The starting design was a nanobody that lay along a strand of its target, a DUF3892 domain-containing protein from Mucilaginibacter. Every structure and binding outcome described here was predicted by computation, and none was measured.

Target sequence: MAVRIICIKKDEDSSDNPYLAIDYFEWINERINVTGVTERTLIHDWIKNGNGEAYVTDDKGNKTYLIPAICPQGNKYVKTVDDESKVDLLLLLPDCNLKV

Starting nanobody, numbered sequentially rather than by an antibody scheme: AVQLQASGGGFVQPGGSLRLSCAASGFTFETYTMGWFRQAPGKEREFVSAIPKDAHSNYYADSVKGRFTISRDNSKNTVYLQMNSLRAEDTATYYCAARRRDTLNPLGGYDYWGQGTQVTVSS

Predicted complex (target, then binder):
């Protein structure tokens, strides 16, 4: 079962790492018409340990799946790219406050 | 012996509000995801809402999003469903359920189920 990430909610007091600045993801499971808001570390654990699949789409509808990651300080996050030189579509998602 | 005791149902007019409660015992409540489901006569049981152990996460069926609010109080081993702007189509028996696994799949793996409480929305 896979979910599509719709938007991200950032911590206003967050620090230098843009991935760790994400507090919550809003997602939709279009197969069963359920939406959810899920905290960053729970998404990480669901993908890493729970066989979870989450993805973002580009403007052409191509899916890019999230992968789990851990920073050197041990904080859990998710990303779509392994290459730091590439723009991560996850970070380009709108703020969840704008979806209303 | 695990128990999930749902209460707070009743008769209400369209546009009204009800608050359901589900008191739990016999397991470590704070480590479980709690959910609400409903079943109207002649229909399949459907997912309503769930709240994982992390209080910052929640899930809602599209049909109730914006009208219903799930919450939990771990000190009372209780999950709640605040239902606002009720409609006739919300008439159903509402069941609470509990699962241990952390998953974004709202339908799967519920280990324990309550007996349910009736909600009737009628003029």
């Amino acid at each position: 079962m896979a979910v599509r990430i719709i938007c991200i909610k950032k911590d206003e007091d967050s620090s230098d790492n843009p991935y760790l600045a994400i507090d919550y993801f809003e997602w939709i499971n279009e197969r069963i018409n359920v939406t959810g808001v899920t905290e960053r570390t729970l998404i990480h654990d669901w993908i890493k340990n729970g066989n979870g699949e989450a993805y973002v789409t580009d403007d052409k509808g191509n899916k890019t799946y999230l992968i789990p990651a851990i920073c050197p300080q041990g904080n859990k996050y998710v990303k779509t790219v392994d290459d730091e030189s590439k723009v991560d579509l996850l970070l380009l998602l709108p703020d969840c406050n704008l979806k209303v | 012996a695990v128990q999930l005791q749902a209460s707070g149902g009743g008769f209400v007019q369209p546009g009204g509000s009800l608050r359901l409660s589900c008191a739990a015992s016999g397991f470590t409540f704070e480590t479980y995801t709690m959910g609400w489901f409903r079943q109207a006569p002649g229909k399949e049981r459907e997912f309503v809402s769930a709240i994982p152990k992390d209080a910052h996460s929640n899930y809602y069926a599209d049909s109730v999003k914006g009208r219903f609010t799930i919450s939990r109080d771990n000190s009372k081993n209780t999950v709640y469903l605040q239902m606002n702007s009720l409609r006739a189509e919300d008439t159903a028996t509402y069941y609470c359920a509990a699962r241990r696994r952390d998953t974004l799949n709202p339908l799967g793996g519920y280990d324990y189920w309550g007996q349910g409480t009736q909600v009737t929305v009628s003029s």

The nanobody's CDR2 and the framework after it paired with the target backbone to backbone, with binder N58, Y60 and D62 hydrogen-bonded to target V37, T35 and N33, respectively. Alongside, binder F47 rested on target V34, binder Y59 lay against target W27, and binder K65 formed a salt bridge with target E26. Earlier in CDR2, H56 met target Y24, S57 bonded to the backbone of target E39, and D54 sat near the like charge of that glutamate. CDR3 supplied a mostly nonpolar patch, in which L104 touched target V3, W27, I43 and W46, while the residues following it covered target M1, I32 and V34.

The first mutant, S57Q in CDR2, ranked lower than the starting design. Serine had formed a hydrogen bond to the backbone of target E39, whereas the glutamine mutant could not be placed on the target with confidence. Glutamine can also make hydrogen bonds, but its polar group lies farther from the main chain and may have overshot this partner.

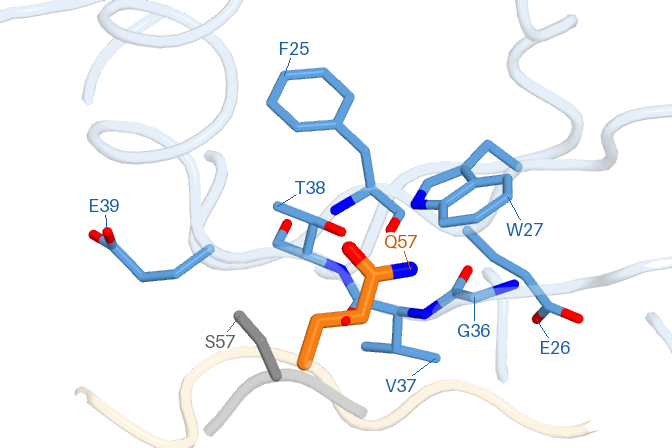
S57Q laid onto the earlier design's pose near target W27, T38 and E39, with the old side chain gray, the new one orange and the target's residues blue. Dashes in these pictures mark polar contacts in a single prediction; some don't hold up in repeat predictions, and the text doesn't count them.

In CDR3, D102V also ranked worse than the start. The aspartate had only grazed L42 on the target's helix, and with valine no reliable binding arrangement emerged. So marginal a contact did not explain the result.

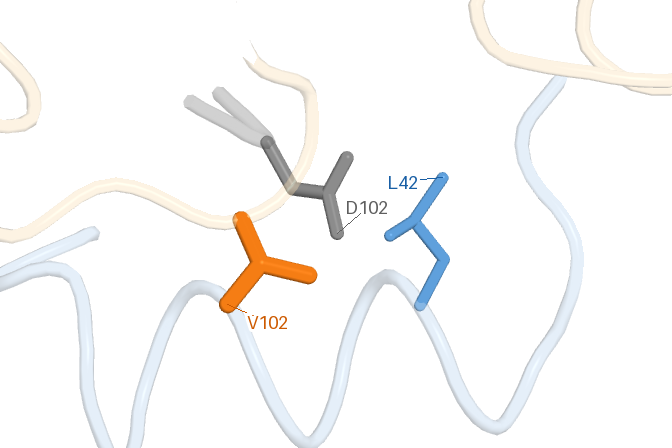
D102V superimposed on the earlier design's pose, beside target L42.

Predicted affinity was lower for S57L as well. Leucine has no side-chain group that could replace the serine's bond to the backbone of target E39, and the mutant's position on the target was uncertain. Lost polarity, added bulk or both may have been responsible, and the starting design was kept.

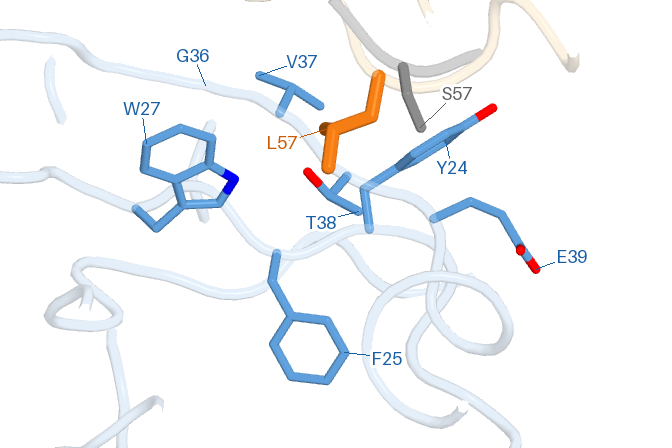
S57L overlaid on the earlier design's pose, with target Y24, W27 and G36 to E39.

The CDR2 substitution H56R ranked better than the start. Histidine had rested against target Y24 and hydrogen-bonded to it, while arginine formed a salt bridge with target D23. Elsewhere, binder D54 stopped packing against target E39, and binder L104 lost touch with target I43. A long, positively charged side chain plausibly suited this acidic part of the target well enough to outweigh those losses. The H56R mutant became the best design so far.

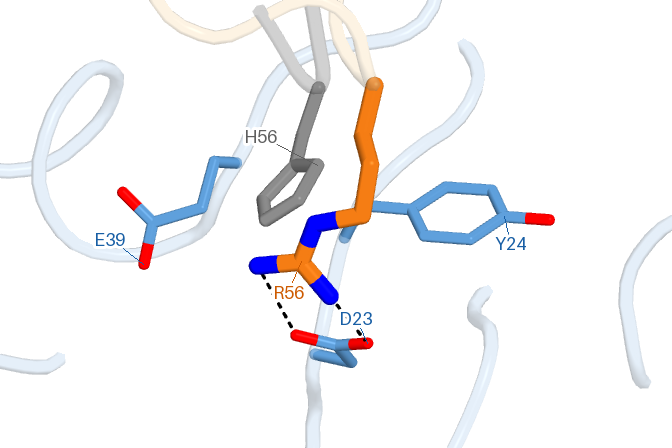
H56R with target D23, Y24 and E39.

Added to that design, T103I in CDR3 was expected to hurt. The threonine, hydrogen-bonded to target W46 at the start, by now only brushed it, and the isoleucine mutant had no dependable pose. Isoleucine keeps threonine's branched shape but is larger and lacks the hydroxyl, so a small polar residue may have suited this spot, although the faint contact was thin evidence.

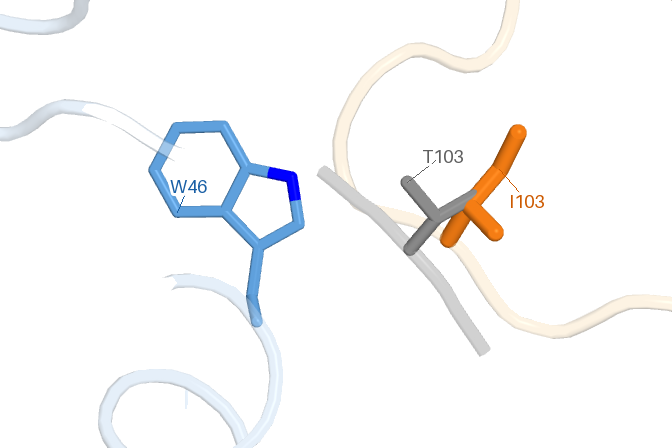
T103I next to target W46.

S57L, this time in the presence of R56, ranked far lower than the best design so far. Serine still held the backbone of target E39 in that design, and leucine again left the complex poorly defined. The neighboring arginine had evidently not made the position more tolerant of a nonpolar side chain.

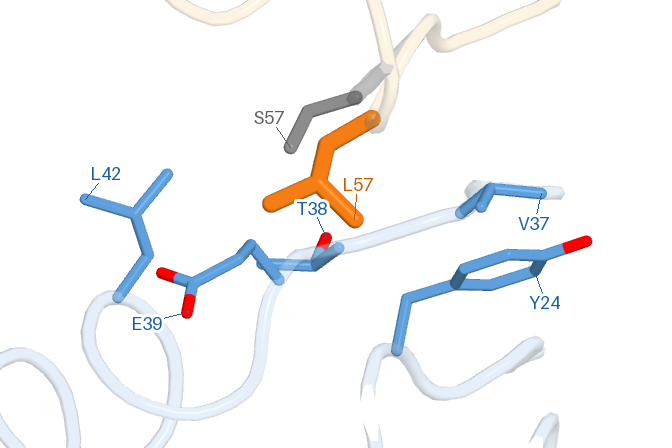
S57L placed on the earlier design's pose, among target Y24, T38, E39 and L42.

Tryptophan at the same position, S57W, ranked far worse too. The serine's hydrogen bond to target E39 gave way to a model with no trustworthy placement. An indole ring offers a broad surface for packing, but it was probably hard to accommodate where the binder ran so close to the target's main chain.

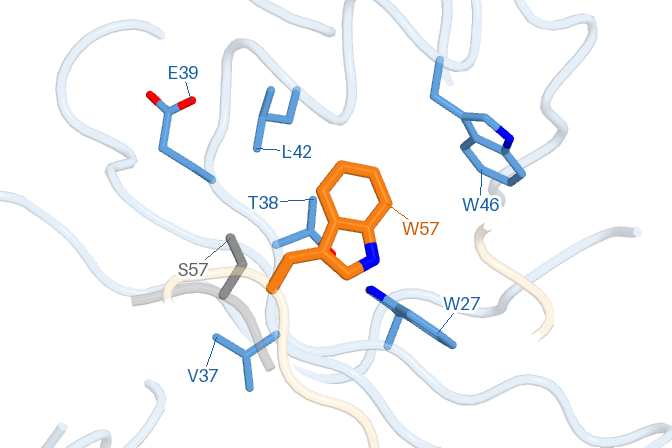
S57W with target W27, T38, E39, L42 and W46.

For S57G, predicted affinity was again far lower. Glycine removed the hydroxyl that had reached target E39, and no convincing complex was obtained. Since glycine has no side chain to clash, crowding alone could not account for the results here. The hydroxyl itself probably mattered, and glycine may also have loosened the loop.

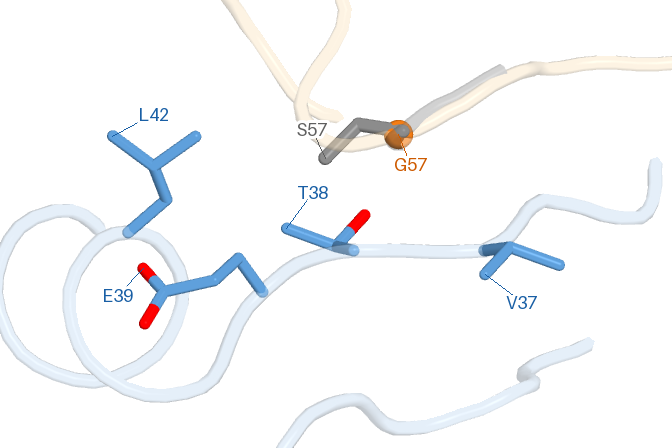
S57G facing target V37, T38, E39 and L42.

The S57V mutant likewise ranked far below the best design so far. Valine is compact, but its side chain cannot bond to the backbone of target E39 as serine's did, and its binding mode was unresolved. Taken together, these mutants suggested that the site preferred a residue both small and able to hydrogen-bond. S57 stayed.

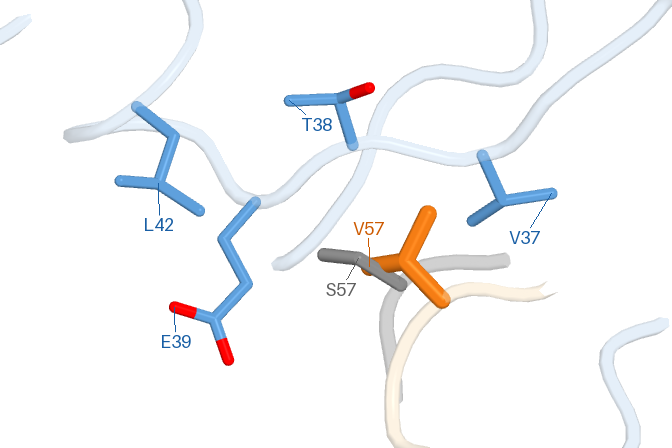
S57V alongside target V37 to E39 and L42.

One residue along in CDR2, N58L ranked far higher. Asparagine and leucine made the same backbone hydrogen bond with target V37, and the differences appeared around them. Binder R56 now packed against target E39 and formed both a salt bridge and a backbone-to-backbone hydrogen bond with it, while binder D54 no longer sat close to that like charge. In exchange, binder S57 gave up its bond to the E39 backbone, and binder L104 left target W27.

Leucine gained no contact of its own, so its effect was probably indirect. It may have favored a CDR2 conformation that extended the backbone pairing and presented a positive charge to target E39 in place of a negative one. The design carrying H56R and N58L became the best so far.

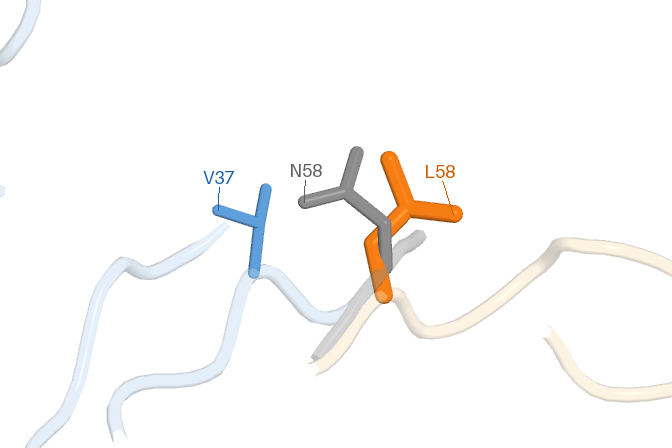
N58L opposite target V37.

Against this design, the CDR3 substitution N105S ranked worse. Asparagine had lain against target M1, whereas the shorter serine made only glancing contact with target I32. Binder Y59 picked up a contact with target V34, but this apparently did not make up for the loss at the target's N terminus.

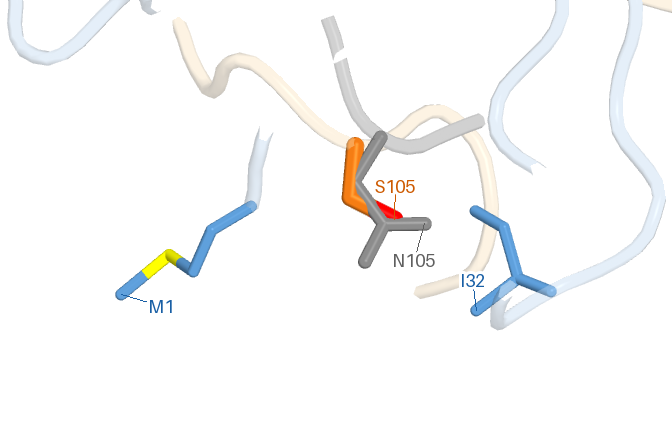
N105S with target M1 and I32.

S57Q, now flanked by R56 and L58, ranked lower than the best design so far. In the rearranged interface, serine packed against target T38 and hydrogen-bonded to it. Glutamine kept both interactions and added a bond to the backbone of target V37, and binder Y59 gained a contact with target V34. The contacts therefore did not explain the drop. Holding a longer, more flexible side chain in place carries a cost, which the extra hydrogen bond may not have repaid.

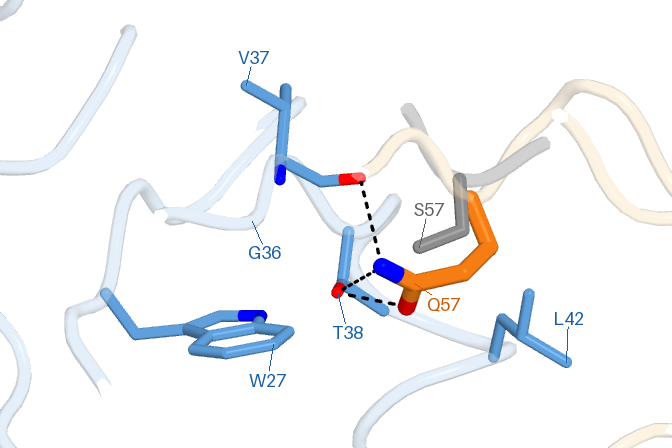
S57Q among target W27, G36, V37, T38 and L42.

R56I was expected to hurt greatly. By this stage the arginine was tied to target E39 through its backbone, its charge and its packing, and it also reached the helix, hydrogen-bonding to target T41 and lying against L42. The isoleucine mutant had no well-supported pose. A short, branched hydrocarbon can supply neither the salt bridge nor the side-chain hydrogen bond, which likely accounted for much of the fall.

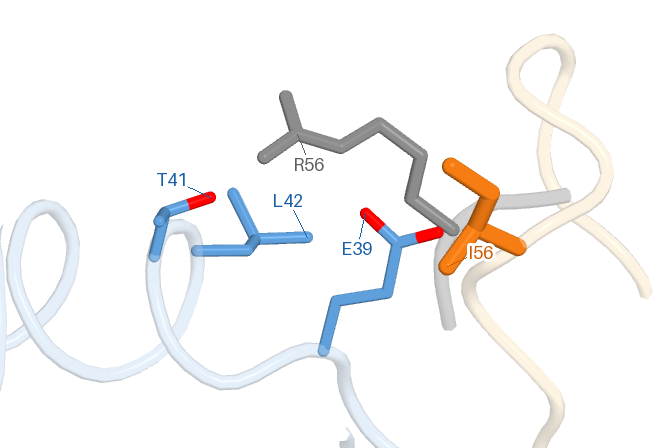
R56I laid over the earlier design's pose, with target E39, T41 and L42.

The L58P mutant ranked far worse than the best design so far. Leucine had paired through its backbone with target V37, and with proline the binder could not be docked reliably. Proline lacks an amide hydrogen and restricts the main chain's angles, so it probably disrupted the pairing along the target's strand.

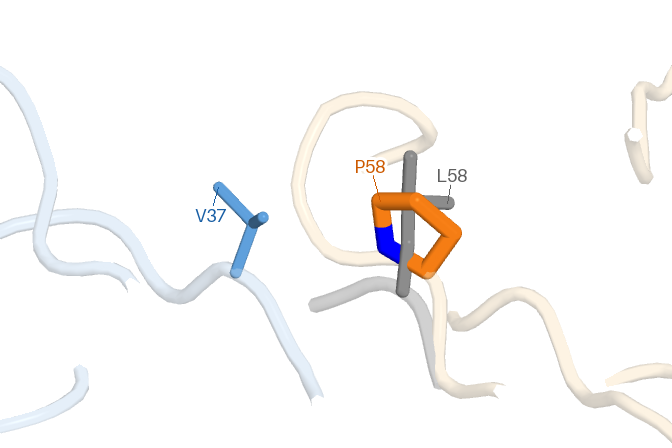
L58P beside target V37.

With L58T, predicted affinity was also far lower. Threonine preserved the backbone bond to target V37, and binder L104 regained target W27, but binder R56 no longer packed against target E39. The backbone bond was thus not enough, since asparagine, leucine and threonine all made it. Both polar residues fared much worse than leucine, consistent with the idea that this side chain helped set the position of its CDR2 neighbors, though the modest contact changes left the size of the drop unexplained.

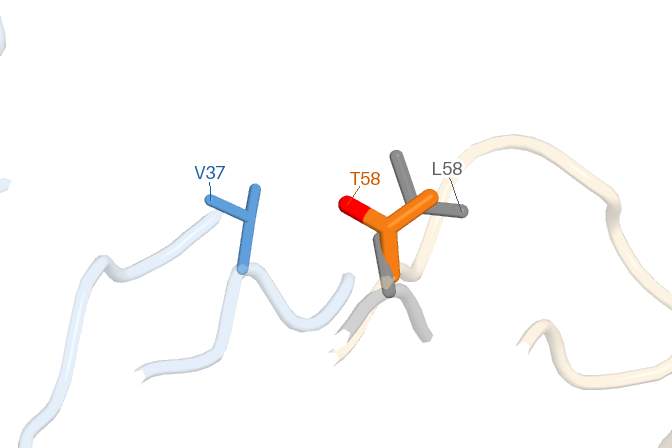
L58T across from target V37.

In CDR3, L104V ranked far lower. Valine still touched W46 on the target's helix, as leucine had, but the adjacent binder N105 lost its contact with target M1. New contacts from binder Y59 to target V34, and from binder Y60 and D62 to target T35, did not compensate. The shorter side chain may have filled the hydrophobic space beside W46 less well and shifted the loop in reaching it.

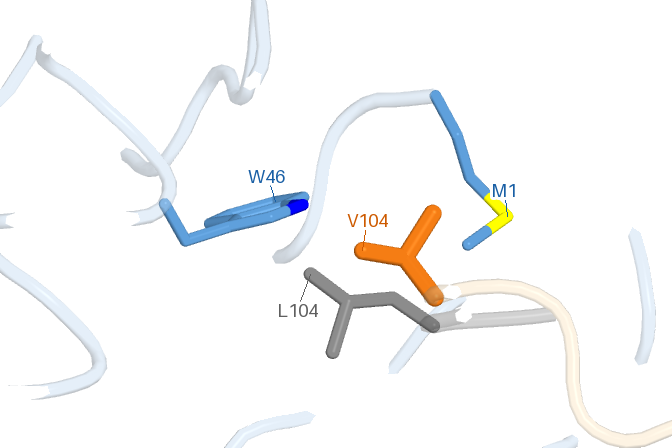
L104V with target M1 and W46.

Back in CDR2, R56N ranked far worse than the best design so far. Asparagine retained the backbone bond to target E39 and the packing against L42, but lost the salt bridge and packing with E39 and the hydrogen bond to T41. Binder Y60 and D62 again gained contacts with target T35. Because the backbone pairing survived, this mutant pointed to arginine's charge and reach as the likely source of its advantage, in keeping with the results for histidine and isoleucine.

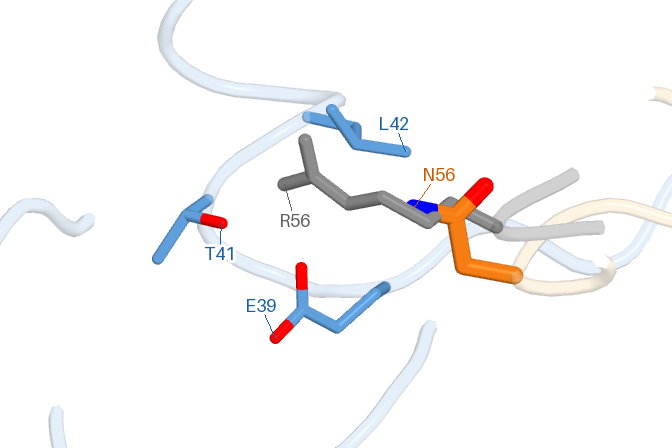
R56N near target E39, T41 and L42.

The CDR3 substitution L104F ranked better and was kept. Where leucine had been left touching only target W46, phenylalanine packed against M1, W27, T38, I43 and W46. Its ring spanned a largely hydrophobic patch formed by the target's N terminus, strands and helix. Valine, leucine and phenylalanine ranked in order of size, which suggested that filling this patch more completely was what helped.

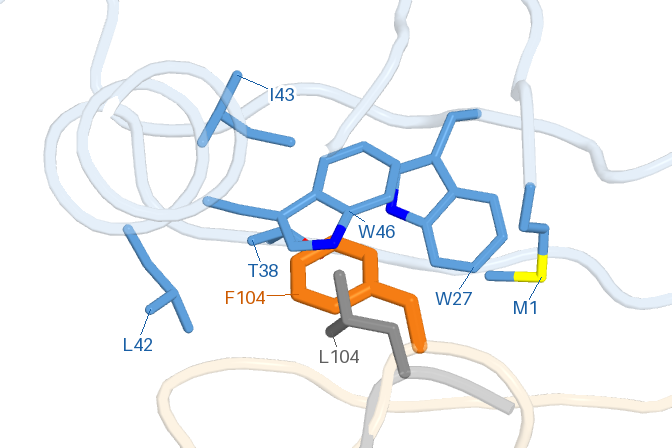
L104F surrounded by target M1, W27, T38, L42, I43 and W46.

The best design overall carried H56R, N58L and L104F. It ranked far higher than the starting design, and its interface was predicted with confidence.

Final sequence: AVQLQASGGGFVQPGGSLRLSCAASGFTFETYTMGWFRQAPGKEREFVSAIPKDARSLYYADSVKGRFTISRDNSKNTVYLQMNSLRAEDTATYYCAARRRDTFNPLGGYDYWGQGTQVTVSS

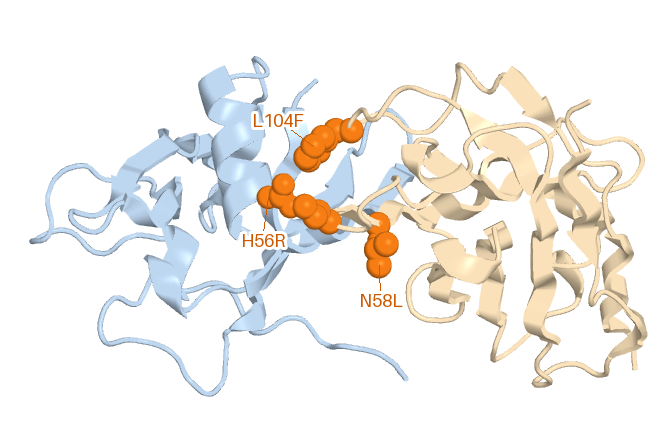
The whole final complex, with the target pale blue, the binder pale orange and the side chains that differ from the start as orange spheres.

Against this target, the predictions favored a binder that paired its backbone with the strand from N33 to E39, using binder positions 56, 58, 60 and 62. Within that stretch they favored a long, positive arginine at 56 to meet target E39 and the adjoining helix, a small, hydrogen-bonding serine at 57 against target T38, and leucine at 58, whose benefit seemed indirect. In CDR3 they favored a large aromatic residue at 104 to fill the patch around target W27, I43 and W46. Supporting contacts, never varied, came from binder F47 and P106 on target V34, binder Y59 on target W27, binder L107 on target I32, and the salt bridge from binder K65 to target E26.

The predictions disfavored shorter, uncharged side chains at binder position 56, every tested replacement for serine at 57, proline or a small polar residue at 58, and a smaller side chain at 104. They also argued against the branched hydrophobic residues tried at 102 and 103, and against shortening N105 to serine. Added hydrophobic bulk was expected to help where the target offered a nonpolar patch to receive it, and to hurt where it displaced the polar contacts to target T38 and E39.